Mutating a minibinder against the toxin RelG

The binder covered a face of RelG built mostly from strands, where hydrophobic side chains lay among lysines and arginines, bordered by loops and a helix. The structures and effects on binding below are plausible, but all were computed and none was measured.

RelG sequence: MWKIEWDDAARKELRHLGHTEQKKILNFLRDRISTLEDPRNSGKPLTGNKMGLWRYRLGDYRIVCKIYDQELLVLVLKVGHRKKVYR

Starting binder, 92 residues: EEEEETLEDEINDLIALMILLIRENGADGLFPSPEDAAAFRELVRELNEAAEADDAAKMRELFDRLERLLKRGRDNPGIAEAIRFIRELRRQ

Co-folded model of the target and the binder:
């Protein structure tokens, strides 16, 4: 339905995760986001949203994407994780 | 509903915006000076690293440097948005 593509920086972030965590994120995007009639039916817009950026939450992970309607494309720009490490 | 956007979420959103600006315009399309274009790519990378390290002092320093650099950029609505975003983050 929708294509999922990855910015190089986000791909590197993904590769630094364990294989189980990589699979969870990839499956979420493939199974829950790419299959939606509109990917914006899940997640929340970034402030302003005029740039077409959208954020999804998967547990402690945050996935920020650009949605291109004409290309039916979800481009992953950033994968963030809430760290529980004492500073 | 009970989950508000955190400071970390806002910083990651800014990083994503700046990455998008580079992808859609090229760094040379954002800055007339090639040196400033190269500096912008480096500062975005440094901010991403500082955010991963939860280094608040470094991030504050990088916000200052990014704001000054972006003001030297071309007239671009995404640059204006990034500047506004940085100013809002610095108020926190």
């Amino acid at each position: 339905m929708w294509k999922i593509e990855w910015d190089d920086a986000a791909r590197k972030e993904l590769r630094h995760l364990g294989h189980t965590e990589q699979k969870k994120i990839l499956n979420f995007l493939r199974d829950r986001i790419s299959t939606l009639e509109d990917p914006r039916n899940s997640g929340k817009p970034l402030t302003g949203n005029k740039m077409g950026l959208w954020r999804y939450r998967l547990g402690d992970y945050r996935i920020v994407c650009k949605i291109y309607d004409q290309e039916l494309l979800v481009l992953v720009l950033k994968v963030g994780h809430r760290k529980k490490v004492y500073r | 509903e009970e989950e508000e956007e955190t400071l970390e979420d806002e910083i990651n959103d800014l990083i994503a915006l700046m990455i998008l600006l580079i992808r859609e315009n090229g760094a040379d399309g954002l800055f007339p000076s090639p040196e400033d274009a190269a500096a912008f790519r480096e500062l975005v990378r440094e901010l991403n690293e500082a955010a991963e390290a939860d280094d608040a002092a470094k991030m504050r320093e990088l916000f200052d440097r990014l704001e000054r650099l972006l003001k030297r950029g071309r007239d671009n609505p995404g640059i204006a948005e990034a500047i506004r975003f940085i100013r809002e983050l610095r108020r926190q």

Each design was made from, and compared with, the best so far, called the incumbent. Mutated residues always belong to the binder, and the residues they touch belong to the target.

1. The first design combined Glu3→Lys, Asp9→Gln, Arg23→Thr and Glu24→Arg. Glu3, in the opening loop, had formed a salt bridge with target Arg57. In helix 1, Asp9 had paired with Arg62, Arg23 had paired with Asp7 and touched Leu75, and Glu24 had hydrogen-bonded to Tyr68. In this binder, the set sharply reduced predicted binding. No reliable pose emerged, perhaps because acids were removed and positive charges added opposite a basic surface.

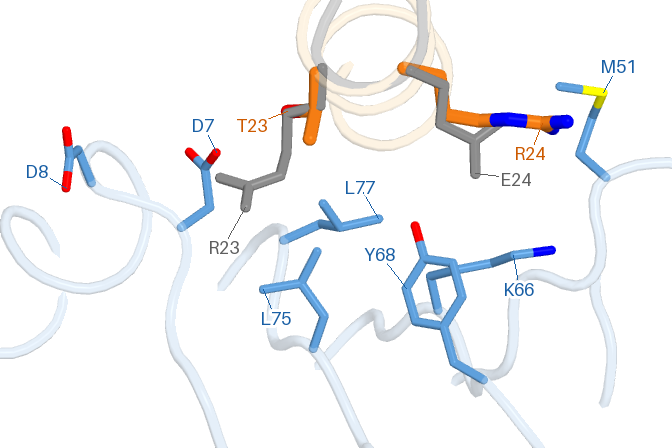
Arg23→Thr and Glu24→Arg near target Asp7, Lys66, Tyr68 and Leu75, with old side chains gray, new ones orange and target residues blue. Only one of the repeated predictions is pictured each time, with dashes for its possible hydrogen bonds; the discussion ignores those that don't recur across predictions.

2. Leu20→Tyr came with Arg23→Ala, both in helix 1. Leu20 had rested against target Leu53, Lys66 and Leu77, and Arg23 against Asp7 and Leu75. The predicted effect was a probable impairment. Tyr20 added Met51 to its neighbors, but Ala23 made no lasting contact and binder Glu3 lost Arg57. Either crowding at 20 or the gap at 23 could have been responsible.

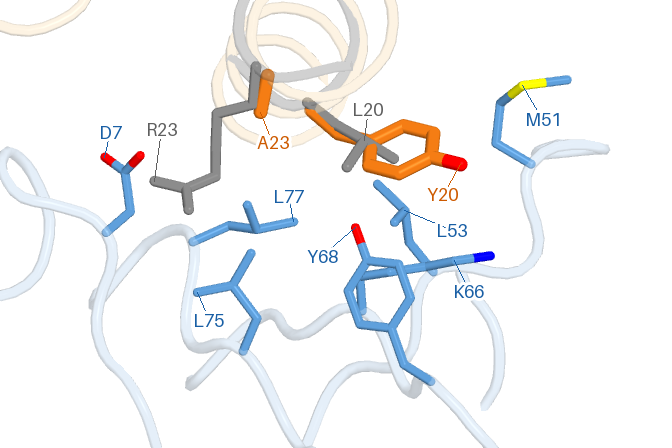
Leu20→Tyr and Arg23→Ala with target Asp7, Met51, Leu53, Lys66 and Leu77.

3. Leu17→Trp changed a helix 1 residue lying on target Met51 and Leu53, while Arg23→Val replaced the partner of Asp7. The pair was expected to leave affinity about intact, so the starting binder stayed the incumbent. Trp17 kept the same neighbors and Val23 only grazed the target, suggesting that the Asp7 salt bridge was dispensable.

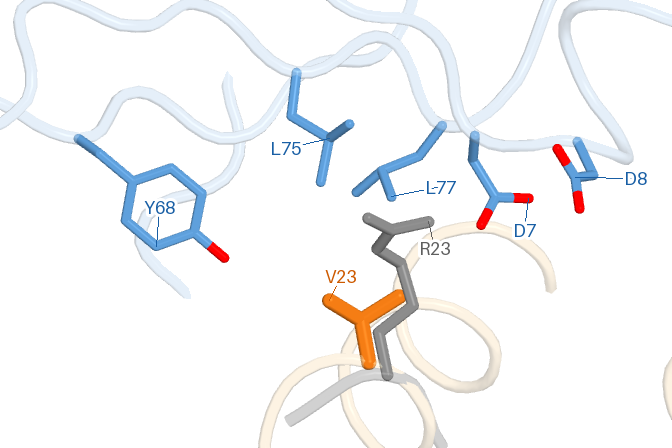
Arg23→Val near target Asp7, Tyr68 and Leu75.

4. This design carried Asn12→Phe and Arg23→His in helix 1, and Ala51→Glu and Glu52→Arg in helix 2. Asn12 had touched target Lys78, Arg23 had met Asp7 and Leu75, and Ala51 had no steady partner. Glu52 had paired with Lys78 but sat near the like-charged Glu13. With these in place, the modelled binder plausibly bound better and became the incumbent. Phe12 spread across Arg62, Val64, Lys78, Val79 and Gly80, and His23 kept Leu75. Glu51 took over the Lys78 salt bridge, while Arg52 hydrogen-bonded to the Lys83 backbone. Added burial and better-matched charges may both have helped.

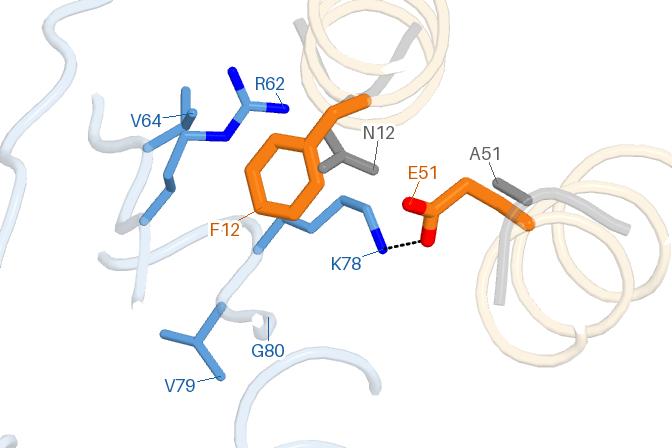
Asn12→Phe and Ala51→Glu with target Arg62, Val64, Lys78, Val79 and Gly80.

5. Next came Thr6→Arg, Asp9→Gly, Phe12→Leu and Leu21→Tyr. Thr6, in the opening loop, had only brushed target Arg82, and Leu21 had brushed Met51. Asp9 had bridged Arg62 and Arg82, and Phe12 had covered the Val64 patch. Together they greatly reduced predicted binding. Tyr21 settled on Met51, but Arg6 found no partner, Gly9 gave up the salt bridges, and Leu12 lost Val64 and Val79. Those losses, plus glycine's tendency to loosen helices, were likely causes.

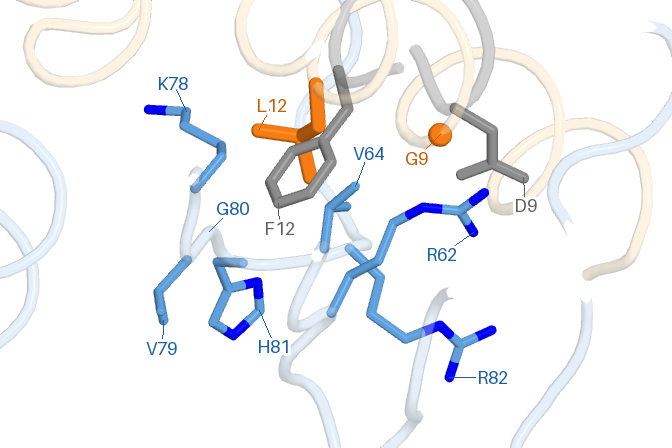
Phe12→Leu and Asp9→Gly with target Arg62, Val64, Val79 and Arg82.

6. His23→Tyr altered a residue lying on target Leu75, and Arg41→Glu a helix 2 residue with no steady contact. The prediction was a probable improvement, and both were carried into the new incumbent. Tyr23 packed against Tyr68 as well as Leu75, and binder Asp13 switched from Arg55 to Arg62. The larger ring offered a reasonable explanation, although Glu41, still without a partner, could have helped through overall charge.

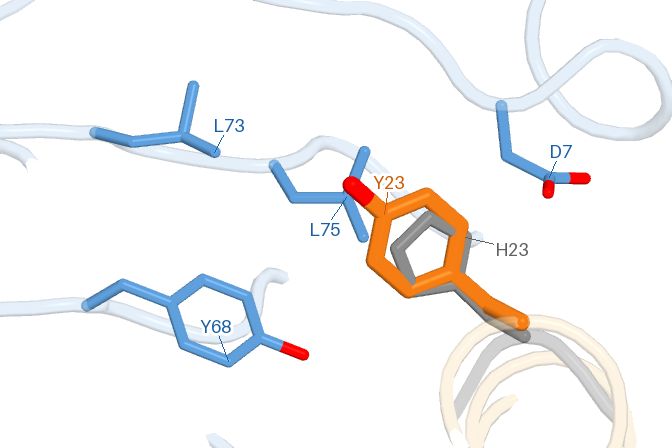
His23→Tyr beside target Tyr68 and Leu75.

7. Asn48→Asp and Glu51→Arg both fell in helix 2. Asn48 had hydrogen-bonded to target Glu13 and Lys78, while Glu51 had engaged Lys78 and the Lys83 backbone. Affinity was expected to stay about the same, and the incumbent stood. Asp48 paired with Lys78 but lay near Glu13, and Arg51 approached the like-charged Arg62 and Lys78. New salt bridges, including binder Glu8 with target Arg62, may have offset the repulsion.

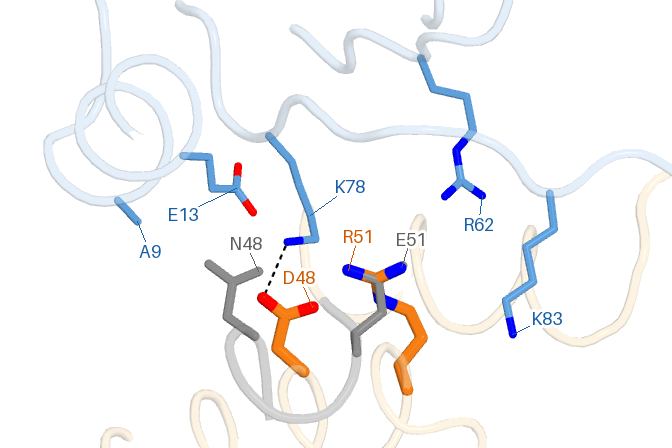
Glu51→Arg and Asn48→Asp with target Glu13, Arg62 and Lys78.

8. Arg52→Tyr was made alone. In the incumbent, Arg52 had formed a salt bridge with target Glu13 and leaned on His16. With tyrosine in place, the modelled binder plausibly bound worse. Tyr52 held no steady contact, which suggested that this spot suited a long, positive side chain able to reach the target's helix.

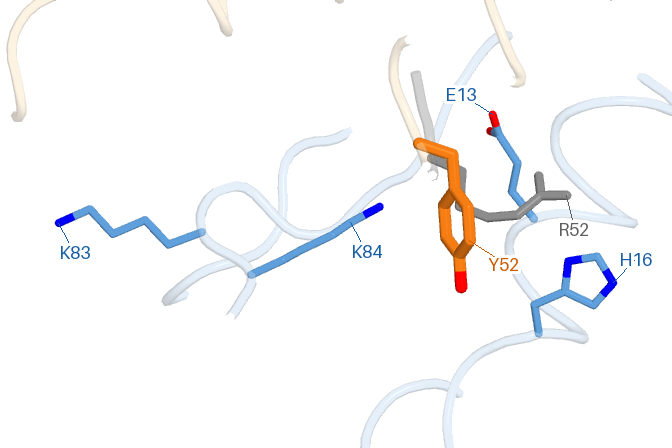
Arg52→Tyr near target Glu13 and His16.

9. Glu8→Asp and Glu24→Asp shortened acids in helix 1. Glu8 had skimmed target Val85, while Glu24 had both hydrogen-bonded to and packed against Tyr68. The pair reduced predicted binding. Asp8 touched Lys83, and Asp24 kept the hydrogen bond without the packing. Shorter reach may have mattered, as may aspartate's poorer fit in helices.

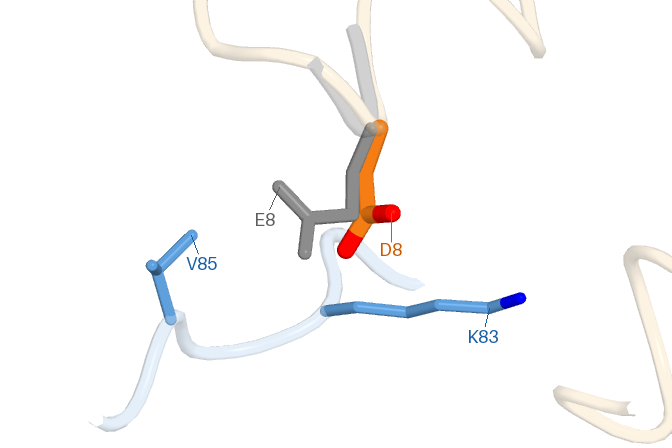
Glu8→Asp near target Lys83 and Val85.

10. Phe12→Leu, Tyr23→Phe, Glu49→Gln and Arg52→Phe were combined. Phe12 had covered the target's Val64 patch, Tyr23 had touched Tyr68 and Leu75, and Arg52 had held Glu13 and His16. Glu49, in helix 2, had no steady partner. The prediction was a probable impairment, and a large one. Leu12 again missed Val64 and Val79, Phe23 lost Tyr68, and neither Gln49 nor Phe52 engaged the target. The losses probably added up, though their shares could not be separated.

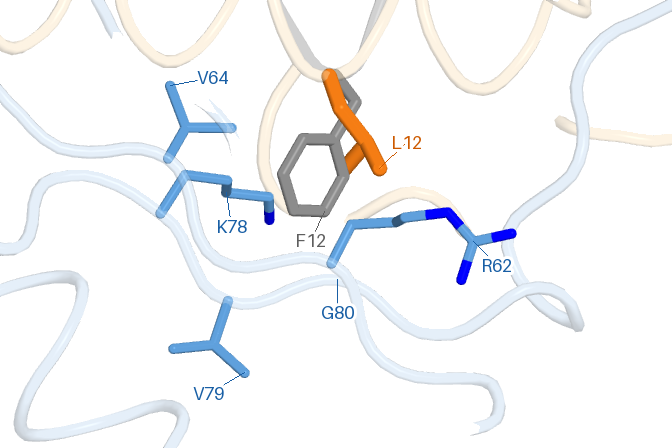
Phe12→Leu with target Arg62, Val64, Lys78, Val79 and Gly80.

11. Glu8→Tyr was paired with Phe12→Tyr. Glu8 had hardly reached target Val85, whereas Phe12 had lain between Arg62 and Lys78, over Val64 and Val79. These mutations were expected to lower affinity. Tyr8 touched Lys83, and Tyr12 hydrogen-bonded to the His81 backbone but left both valines. Binder Asp9 also lost its salt bridge to Arg82. The hydroxyl may have drawn the ring off its hydrophobic seat.

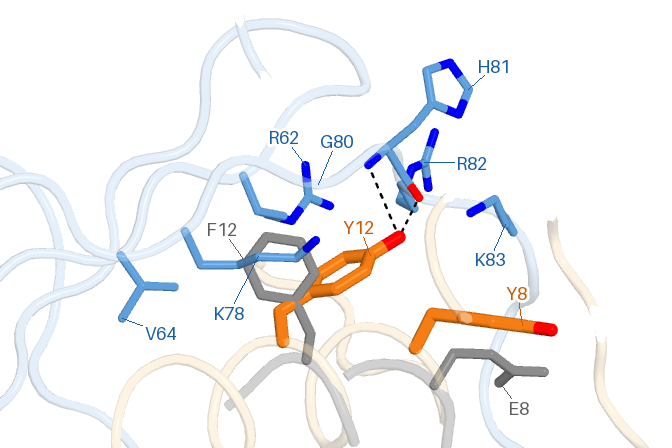
Phe12→Tyr and Glu8→Tyr with target Arg62, Val64, His81 and Lys83.

12. This design held Phe12→Asp, Leu20→Phe, Arg52→Asp and Glu81→Gln. Phe12 had covered the target's Val64 patch, Leu20 had met Leu53, Lys66 and Leu77, and Arg52 had paired with Glu13. Glu81, in helix 4, had grazed the loop from Gly48 to Lys50. The modelled binder plausibly bound far worse. Asp12 formed salt bridges with Arg62 and Lys78, Phe20 added Met51, and Gln81 hydrogen-bonded to the Gly48 backbone. These gains apparently could not make up for uncovering the valines and leaving Asp52 without a partner.

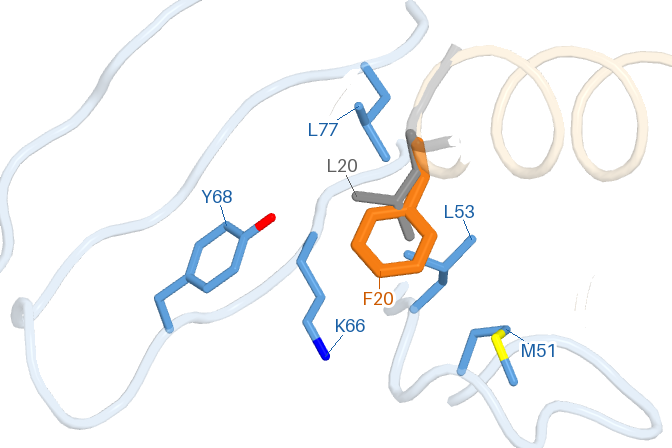
Leu20→Phe with target Met51, Leu53, Lys66 and Leu77.

13. Leu20→Asp changed the residue on target Leu53, Lys66 and Leu77, and Arg52→Asn the one on Glu13 and His16. In this binder, the pair reduced predicted binding. Asp20 gained a salt bridge with Lys66 and Asn52 hydrogen-bonded to Glu13, but binder Tyr23 stopped packing on Tyr68. Placing a charge against leucines was probably costly, and a neutral hydrogen bond may have been a weak substitute for arginine's ion pair.

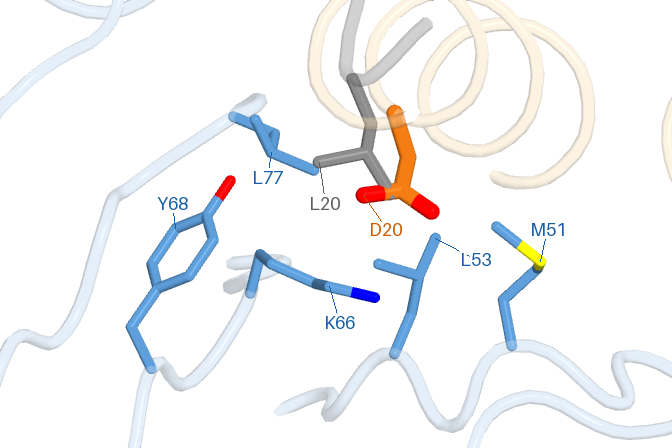
Leu20→Asp with target Leu53, Lys66 and Leu77.

14. Asp13→Gln and Ile19→Lys both lay in helix 1. Asp13 had touched target Leu46 and paired with Arg62, while Ile19 had nestled against Asp7, Ala9 and Leu77. The predicted result was a probable, and severe, impairment. Gln13 kept Leu46 but had no salt bridge. Lys19 reached Glu13 and the Leu77 backbone, yet left Asp7 and Ala9 and came close to Lys78. Both mutations made the binder more positive, which likely suited this basic face poorly.

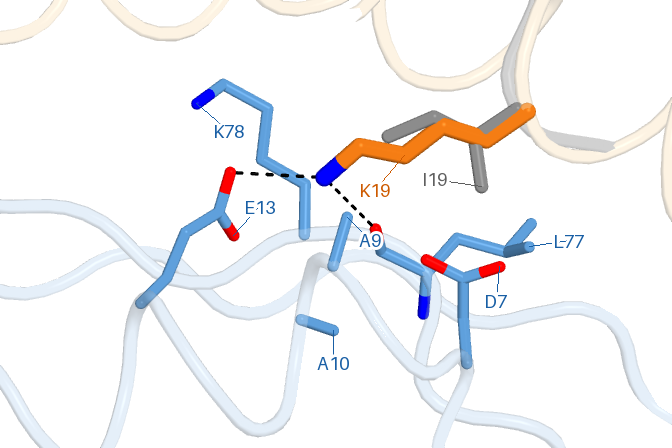
Ile19→Lys with target Asp7, Ala9, Glu13, Leu77 and Lys78.

15. Glu2→Val, Glu8→Asp, Ala16→Asp and Glu24→Arg came together. Glu2, in the opening loop, had paired with target Lys44, and Glu8 had skimmed Val85. Ala16 had sat on Val64 midway along helix 1, and Glu24 had held Tyr68. The set was expected to lower affinity drastically. No dependable pose was found, so there were no new contacts to inspect. Burying a charge against Val64 was one suspect, and Glu24→Arg had also appeared in the other design that lacked a pose.

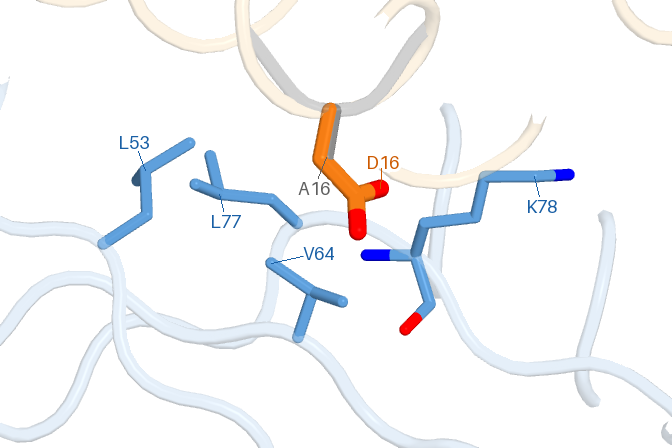
Ala16→Asp, laid onto the earlier design's pose, with target Leu53, Val64, Leu77 and Lys78.

16. Leu17→Val, on its own, shortened a helix 1 side chain that lay on target Met51. With valine in place, the modelled binder plausibly bound better and became the incumbent. Val17 kept Met51, binder Leu21 now packed there too, and binder Asn48 and Arg52 packed against target Glu13. The helices may have settled differently, but since tryptophan had been tolerated in design 3, simple relief of crowding did not explain the gain.

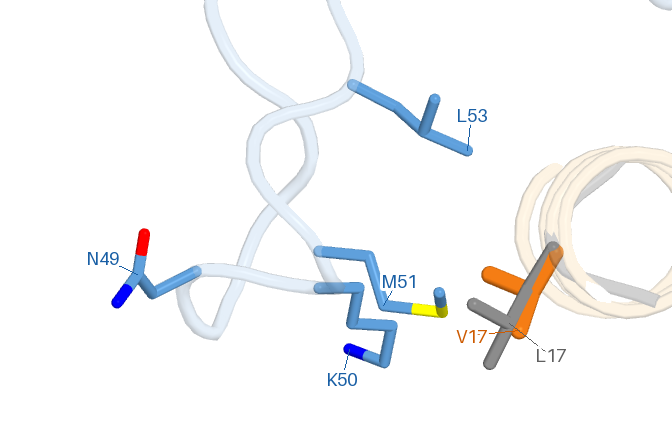
Leu17→Val near target Met51 and Leu53.

17. Glu2→Asp in the opening loop accompanied Phe85→Arg in helix 4. Neither old residue had a steady target contact in the incumbent. The pair reduced predicted binding. Asp2 stayed unengaged and Arg85 hydrogen-bonded to the Thr47 backbone, while binder Glu5, Asp9 and Asp13 each lost an interaction with target Arg62. The added positive charge may have disturbed that network, though the link was indirect.

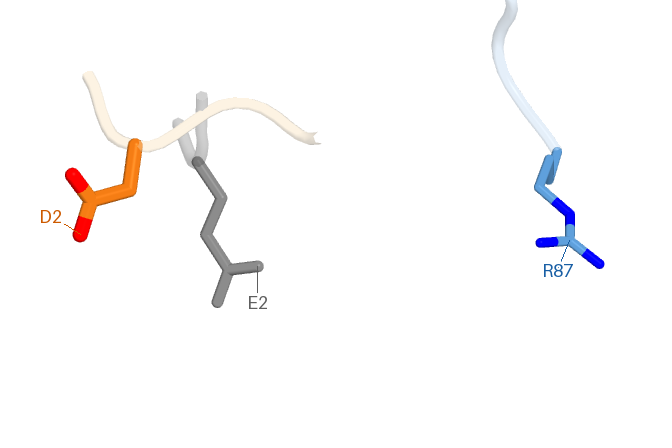
Glu2→Asp near target Arg87.

The best overall was design 16, which carried Asn12→Phe, Leu17→Val, Arg23→Tyr, Arg41→Glu, Ala51→Glu and Glu52→Arg. It was predicted to bind far better than the starting binder, with a confidently modelled interface.

Final binder: EEEEETLEDEIFDLIAVMILLIYENGADGLFPSPEDAAAFEELVRELNEAERADDAAKMRELFDRLERLLKRGRDNPGIAEAIRFIRELRRQ

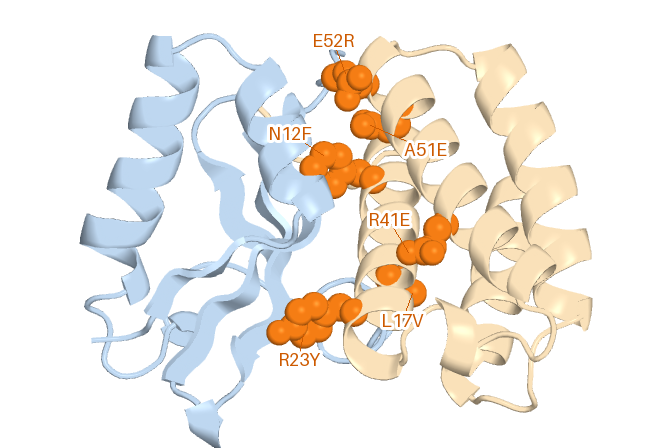
The whole final complex, with the target pale blue, the binder pale orange and side chains that differ from the start as orange spheres.

The predictions favored a binder whose first helix laid nonpolar side chains across RelG's strands: Phe12 over target Val64 and Val79, a small Ala16 on Val64, Val17 on Met51, Ile19 and Leu20 around Leu77, and Tyr23 against Tyr68 and Leu75. Around that core, they favored acids at binder positions 9 and 13 facing target Arg62, Glu24 at Tyr68, an acid on helix 2 for Lys78, and Arg52 reaching Glu13 and His16.

They disfavored designs that put charges at 12, 16, 19 or 20, stripped the acids from helix 1, or replaced Phe12 or Arg52, even when new salt bridges appeared. Only Leu17→Val and Arg52→Tyr were tested alone, so the other preferences remained inferences from combined mutations.